A binder for this site on large ribosomal subunit protein uL10, from Candidatus Peregrinibacteria, faces a mixed chemical surface. The target's helices display leucines, isoleucines and phenylalanines, with charged residues alongside. The problem is to cover the oily groups without crowding them or cutting the charges off from water or a partner.

The target sequence: MALTRSQKADQLKKINENLKKAASVMFAQYRGSTVQSISDLRKKLKNAEAELHIPKKTLLKRALEEQKLPFPQDKAFEGPIATIFSYGDPLTGAQITLKFGKEHPEIFLTGGIFEKQTLSSQQAVSFAMIPGRNALLTIFAGMVRSPLLQFAGSLRNPLQSFVRGTAELAKQKKVTM

The starting minibinder: SNPFEILSLRELLRMYLYFGDAIANGEEVSEEEFEALARDADSPERAEAVRRFYELFRELMRRLRQ

Predicted structure:
């Protein structure tokens, strides 16, 4: 028996609440993983202000629509998909999942949502590799002390497609004004 | 001291991502994009930090394209 109308409404409400709280959302495939592996990953995420859930895909897609968030590509939803909400640090869920996947290669990032834009699988991996707050502050402090730093080398190629999409939206707003 | 310490991680990530786009595409990041980041800041102090970053970034890109 599928969920009742009341049960679907409760799950949808919960997903919406999680989406409102989350700083980022990551998607990971877990086909062929053990129950123990998923349980271990869930524990690591919970200890870091993140949660792993496996909602019905139709309810997740409906919740994303209600929050006016973009739909990930169909490839991000192929097979058994875990949804990972990061509530504090937006990088945490992606970083923990990527690190966990080094020992459990059947668990890997397939996409995500950050700043109202979708991330491809490659973009989600690159997102997980972004240095944390202290490292970012060190990079920016180097720019203040020496404008001729080799700063460009450290930023080359990460998330190029995501950054281009953000720039396109900004250009579109300028044109319409 | 680090003038960007007032910025949240979210704000730092947005600057990092916009900065990377300009380098990857060989384009200047437009003033409109950085003003959008500054407008999204939670305070005038944070907005000023974003604008200072933009000034430094413009100078870096100018020198890298020589």
């Amino acid at each position: 028996m599928a969920l009742t109308r009341s049960q679907k409404a409760d799950q949808l409400k919960k997903i919406n609440e999680n989406l409102k709280k989350a700083a980022s959302v990551m998607f990971a495939q877990y086909r062929g993983s053990t129950v123990q592996s998923i349980s271990d990953l869930r524990k690591k995420l919970k200890n870091a202000e993140a949660e792993l859930h496996i909602p019905k895909k139709t309810l997740l897609k409906r919740a994303l629509e209600e929050q006016k968030l973009p739909f990930p590509q169909d490839k991000a939803f192929e097979g058994p998909i875990a949804t990972i909400f990061s509530y504090g640090d937006p990088l945490t869920g992606a970083q923990i999942t990527l690190k966990f996947g080094k020992e459990h290669p059947e668990i890997f990032l397939t996409g995500g949502i950050f700043e109202k834009q979708t991330l491809s699988s490659q973009q989600a991996v690159s997102f997980a590799m972004i240095p944390g707050r202290n490292a970012l502050l060190t990079i920016f402090a180097g720019m203040v002390r020496s404008p001729l730093l080799q700063f460009a080398g450290s930023l080359r190629n990460p998330l190029q497609s995501f950054v281009r999409g953000t720039a396109e939206l900004a250009k579109q707003k300028k044109v319409t004004m | 001291s680090n003038p960007f310490e007032i910025l949240s991680l979210r704000e730092l990530l947005r600057m990092y991502l916009y900065f990377g786009d300009a380098i990857a595409n060989g384009e200047e990041v437009s003033e409109e994009e950085f003003e959008a980041l500054a407008r999204d800041a939670d305070s005038p102090e944070r907005a000023e930090a974003v604008r200072r970053f933009y000034e430094l970034f413009r100078e870096l890109m100018r020198r890298l394209r020589q």

Every structure and outcome here is a computational prediction, and none comes from an assay. The binder has 66 residues, and all target residues mentioned have higher numbers. Each design modifies the current lead, initially the starting sequence, and its substitutions carry forward only if it scores above that lead.

## Design 1: F4L, F19N, L56Y

Q: What do F4L in the opening loop, F19N in helix 1 and L56Y in helix 3 do?

A: They are predicted to impair binding. Originally, F4 rests on target F140 and L56 on V144, while F19 grazes L155. A smaller residue at position 4 may cover less of F140, but the model cannot place this binder reliably.

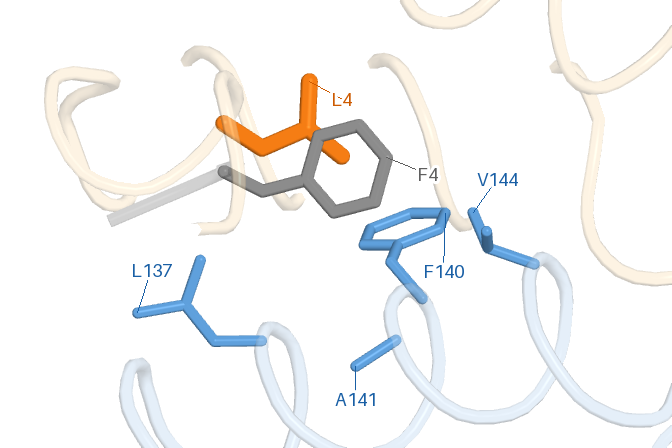
F4L near target L137, F140 and V144, with the old side chain gray, the new one orange and target residues blue. The close-ups each come from a single predicted structure, whose polar contacts are dashed; some don't hold up in repeat predictions, and the text doesn't count them.

## Design 2: L12F, L13A

Q: How does helix 1 respond to L12F and L13A?

A: The result is a predicted loss. L12 lies against target L136, L137 and F140, and L13 against L91, F114 and I130. The new arrangement is uncertain, though phenylalanine could crowd one spot while alanine underfills the other.

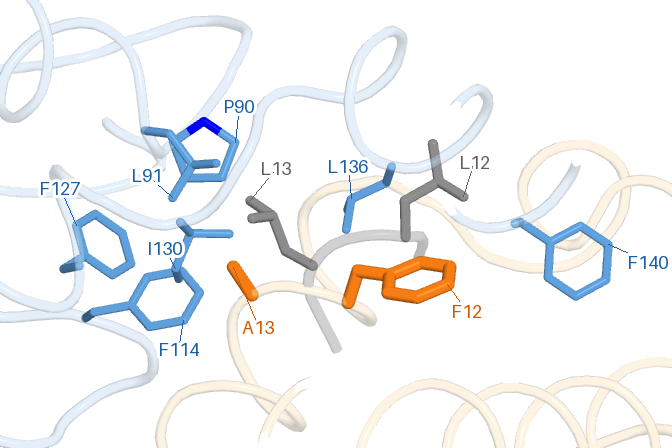
L12F and L13A beside target L91, F114, L136 and F140.

## Design 3: L12W, Y16W, I23L

Q: What follows from L12W, Y16W and I23L in the same helix?

A: This design scores far below the current lead, with no dependable pose. L12 and Y16 both already meet target L136, so two bulky tryptophans may not fit. The part played by I23L, at a position touching A152, cannot be separated out.

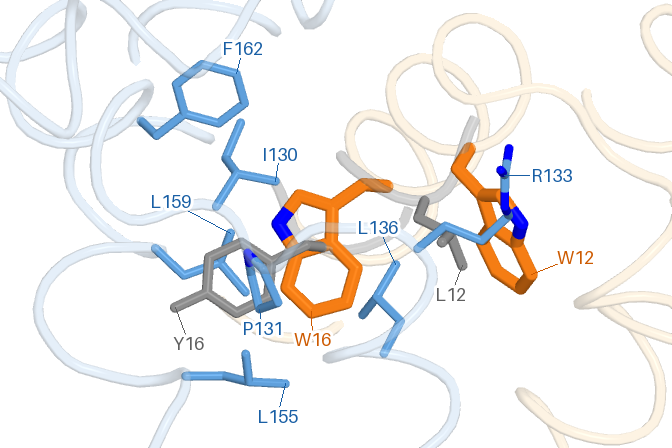
L12W and Y16W near target I130, R133, L136 and L155.

## Design 4: Y16F, R52D

Q: What happens when Y16F removes a hydroxyl and R52D reverses a charge in helix 3?

A: Binding becomes less likely, by the model. Y16 contacts target I130, L136 and L155, whereas R52 has no regular target partner. Without a trustworthy new structure, either substitution could be responsible.

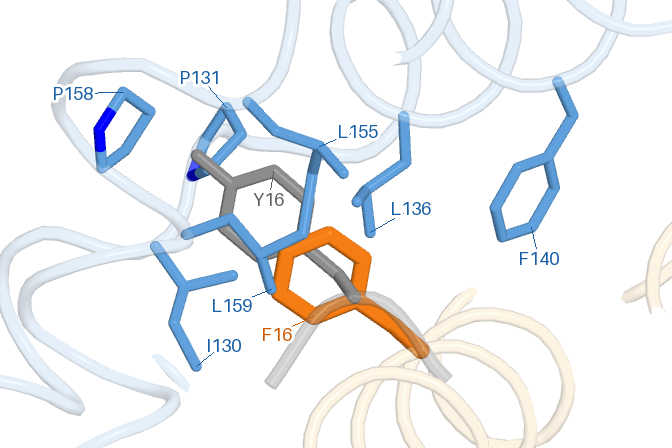
Y16F among target I130, L136, F140 and L155.

## Design 5: L12M, L17M, R63I

Q: How do L12M and L17M in helix 1 fare with R63I in helix 3?

A: They bring a predicted loss and an unresolved pose. Flexible methionines replace leucines that meet target F140 and F114, respectively, while R63 only skims L148. Poorer packing at position 12 is one possible explanation.

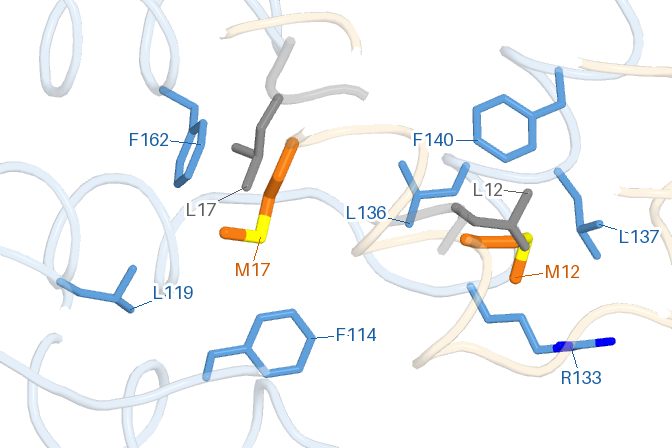
L12M and L17M near target F114, L136, F140 and F162.

## Design 6: N2Y, L17R, D21E

Q: What about N2Y in the opening loop, with L17R and D21E in helix 1?

A: The combination is predicted to impair binding. N2 hydrogen bonds to the backbone of target L137, L17 sits among F114, L159 and F162, and D21 touches V163. Arginine's charge could be costly in such oily surroundings, although no reliable pose confirms this.

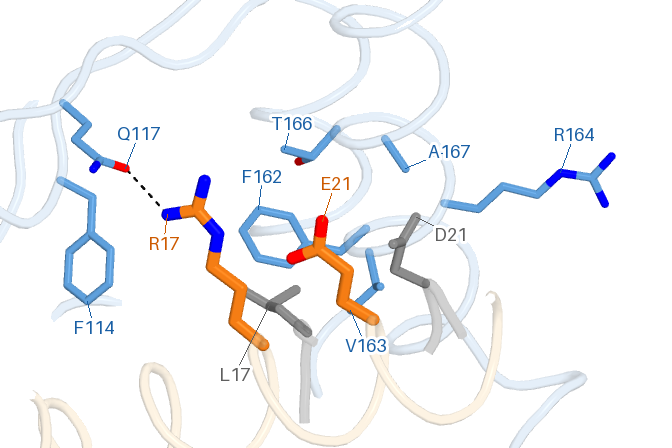
L17R and D21E beside target F114, F162 and V163.

## Design 7: F19W, E59Q

Q: Do F19W in helix 1 and E59Q in helix 3 change anything?

A: Predicted binding holds about level. Neither new side chain engages the target consistently, which may explain the tolerance. Elsewhere, binder L60 gains target P147, while E5 and I23 lose packing contacts.

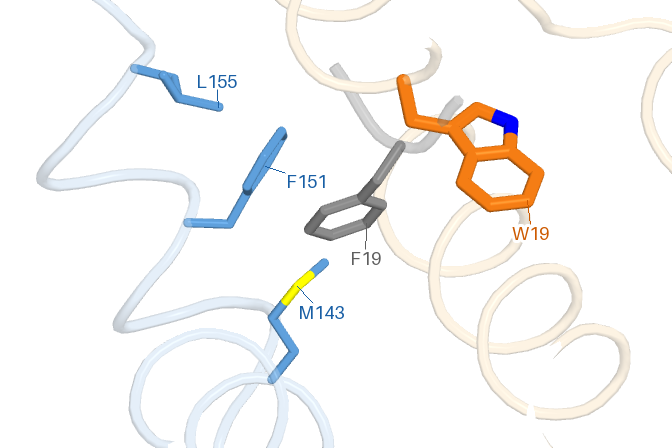
F19W near target M143, F151 and L155.

## Design 8: G20V, E27D

Q: What comes of G20V in helix 1 and E27D in the following loop?

A: The model sees little difference. The binder shifts, leaving V20 just brushing target S126, F162 and V163, while position 27 stays uninvolved. Y16 loses its packing on L155, and L17 on L159, with no evident net cost.

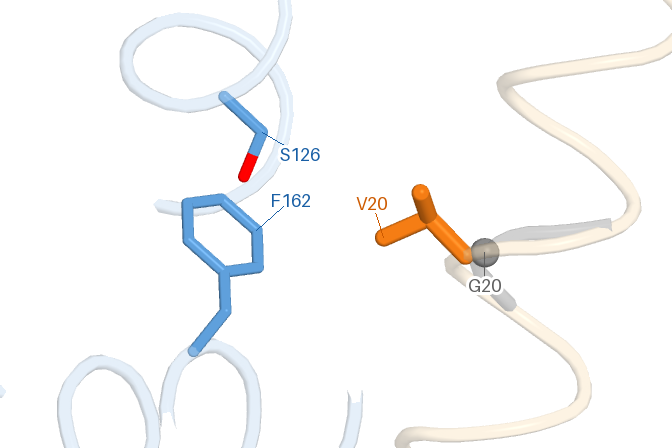
G20V near target S126 and F162, with the old binder overlaid on the new pose.

## Design 9: D21G, L64V

Q: How does trimming helices 1 and 3 with D21G and L64V play out?

A: It roughly ties with the current lead. Glycine gives up packing on target V163, while binder I23 and M61 gain L148, which V64 just reaches. These changes may offset each other.

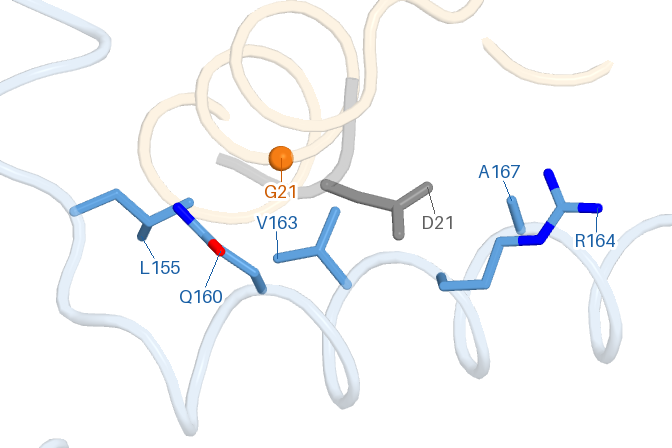
D21G beside target L155, Q160 and V163.

## Design 10: M15L, I23L

Q: What do M15L and I23L do in helix 1?

A: They are predicted to improve binding, and this becomes the current lead. L15 keeps methionine's contact with target F140. L23 retains A152 and adds L155, although D21 leaves V163. Leucine branches farther from the backbone than isoleucine and generally suits helices better, which may help, but neither substitution is tested alone.

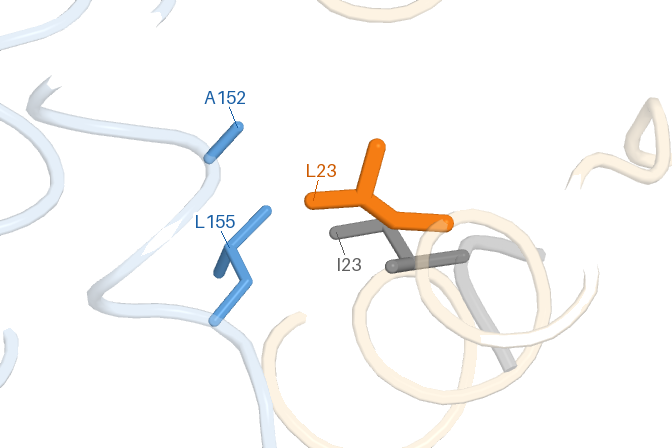
I23L beside target A152 and L155.

## Design 11: L13I, F19A

Q: What is the effect of L13I and F19A, also in helix 1?

A: This is a predicted gain, and both join the current lead. I13 keeps target L91, F114 and I130 but drops P90 and L136. Position 19 has no persistent contact before or after. The contacts do not explain the gain.

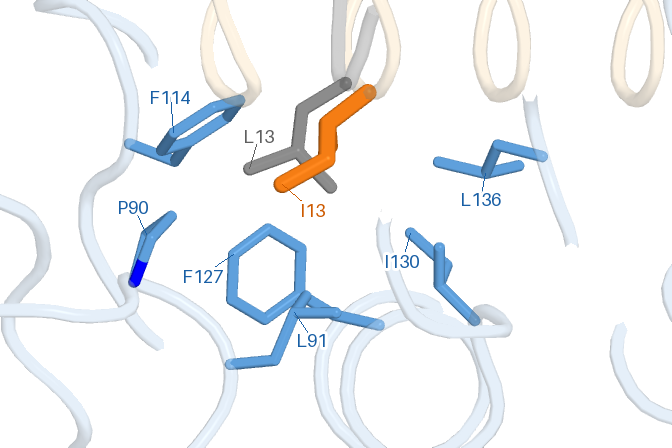
L13I among target P90, L91, F114 and I130, with the old binder overlaid on the new pose.

## Design 12: N2D, L9I, I13L

Q: What if the reversal I13L accompanies N2D and L9I?

A: The design scores below the current lead. L13 recovers target P90 and L136, but D2 loses the hydrogen bond to L137. Unlike asparagine, charged aspartate has no side-chain donor, a plausible cause. In helix 1, position 9 also loses D89, and L12 loses R133.

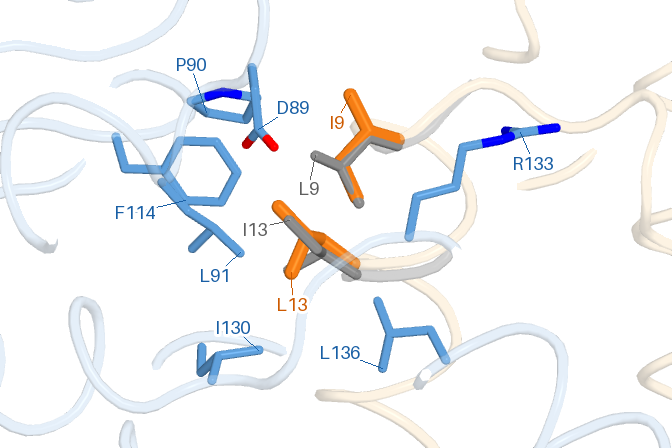
I13L and L9I near target D89, P90, F114 and R133, with the old binder overlaid on the new pose.

## Design 13: I13L, R14L, F53Y

Q: How does I13L fare with neighboring R14L and with F53Y in helix 3?

A: It is less likely to bind, by the model. L13 again broadens its contacts, and Y53 stays on target F140 and M143. L14, however, loses arginine's salt bridge to E115 and its packing on F114, which may account for the decline.

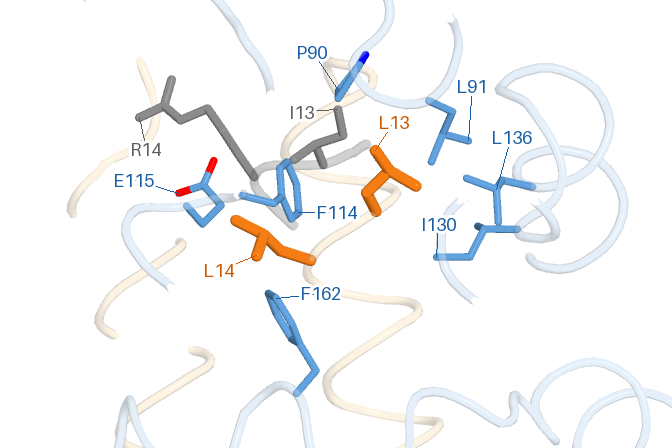
I13L and R14L beside target L91, F114 and E115.

## Design 14: L23S, F53Y

Q: What happens when L23S and F53Y each introduce a hydroxyl?

A: The predicted loss is large, though contacts change little. L23 has no consistent partner in this lead's model, S23 grazes target L155, and Y53 retains F140 and M143. Burying tyrosine's hydroxyl or weakening helix 1 with serine might be costly, but the cause is unclear.

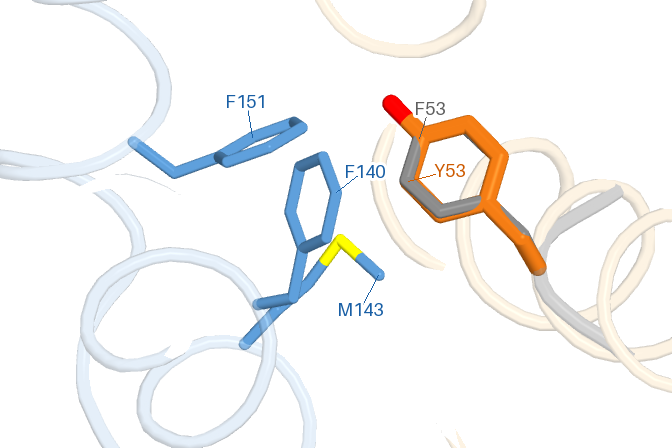
F53Y near target F140, M143 and F151, with the old binder overlaid on the new pose.

## Design 15: L17M, Y18M, G20Q

Q: Where do L17M, Y18M and G20Q take helix 1?

A: They score above the current lead and are all kept. M17 holds target F114 and I130 and adds F127, while I13 gives up I130. Q20 hydrogen bonds to the backbone of L155, where glycine has no side chain to offer. Position 18 stays off the interface. The longer reach at 17 and 20 plausibly helps, though L17M also appears in design 5's predicted loss.

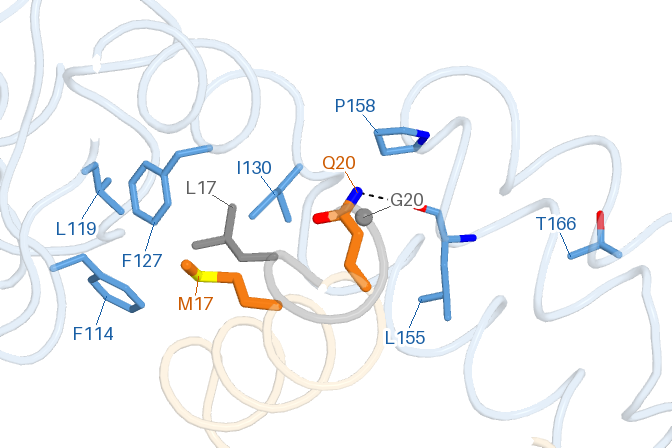
L17M and G20Q near target F114, F127, I130 and L155.

## Design 16: V29P, F57M, L60I

Q: What results from V29P in a loop, plus F57M and L60I in helix 3?

A: Predicted binding is essentially unchanged, so the lead stands. Positions 57 and 60 both leave target F151, but I60 picks up M143 and L56 gains V144, perhaps compensating. P29 stays clear of the target.

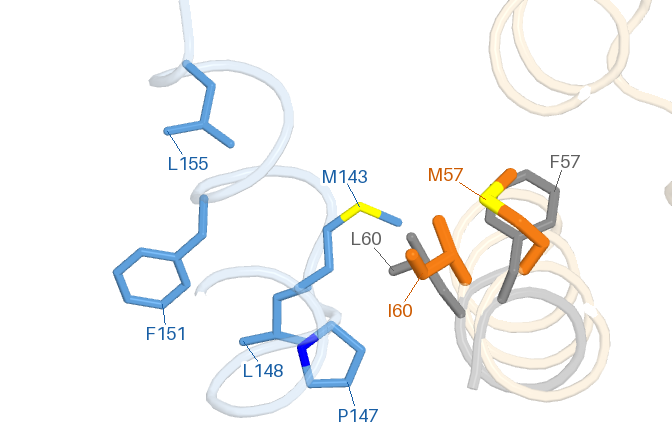
F57M and L60I beside target M143, P147, L148 and F151.

## Design 17: L7Y, L56R, L60V

Q: How do L7Y in the opening loop and L56R and L60V in helix 3 compare?

A: They are predicted to impair binding severely. Y7 preserves a backbone hydrogen bond to target R133. R56 gains a bond to M143's backbone, but placing a charge against M143 and V144 may cost more than that repays. The shorter V60 also loses P147, and R14 loses packing on F114 and E115.

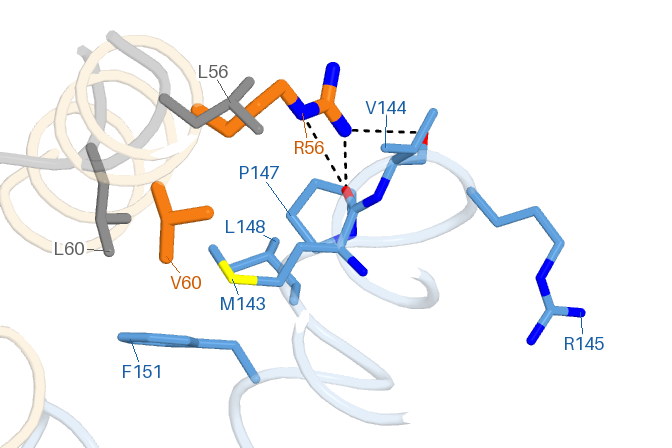
L56R and L60V near target M143, V144, P147 and F151.

## What the target favors

Design 15 is the best overall and scores far above the start, carrying L13I, M15L, L17M, Y18M, F19A, G20Q and I23L.

Its sequence: SNPFEILSLRELIRLYMMAQDALANGEEVSEEEFEALARDADSPERAEAVRRFYELFRELMRRLRQ

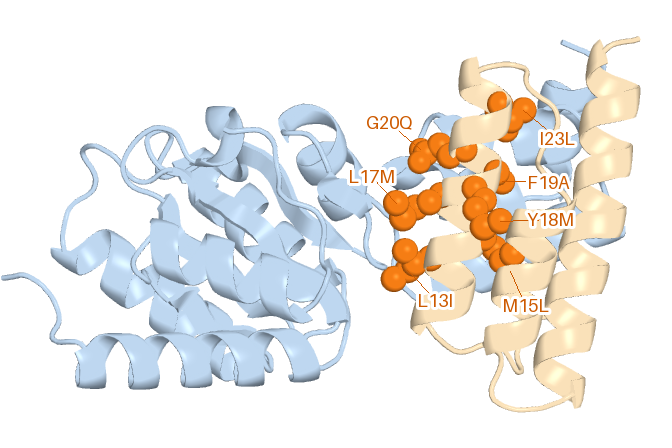
The whole final complex, with the target pale blue, the binder pale orange and side chains changed from the start as orange spheres.

The predictions favor a hydrophobic face on helix 1, with L12 and L15 on target F140, I13 and M17 around F114, and A19 and L23 against L155. F4 in the loop and F53, L56, F57 and L60 in helix 3 extend that coverage from F140 to F151, with some freedom for nonpolar exchanges at 57 and 60.

The favored polar groups have specific partners. R10 and R14 form salt bridges with target E115, N2, Y16 and Q20 hydrogen bond to the target's backbone, and the backbone of E5 and L7 meets R133.

Because substitutions come in groups, the cautions are tentative. The predictions argue against aromatic bulk at 12, alanine at 13, arginine at 17 or 56, hydroxyls at 23 or 53, and removing the polar groups at 2, 14 and 16.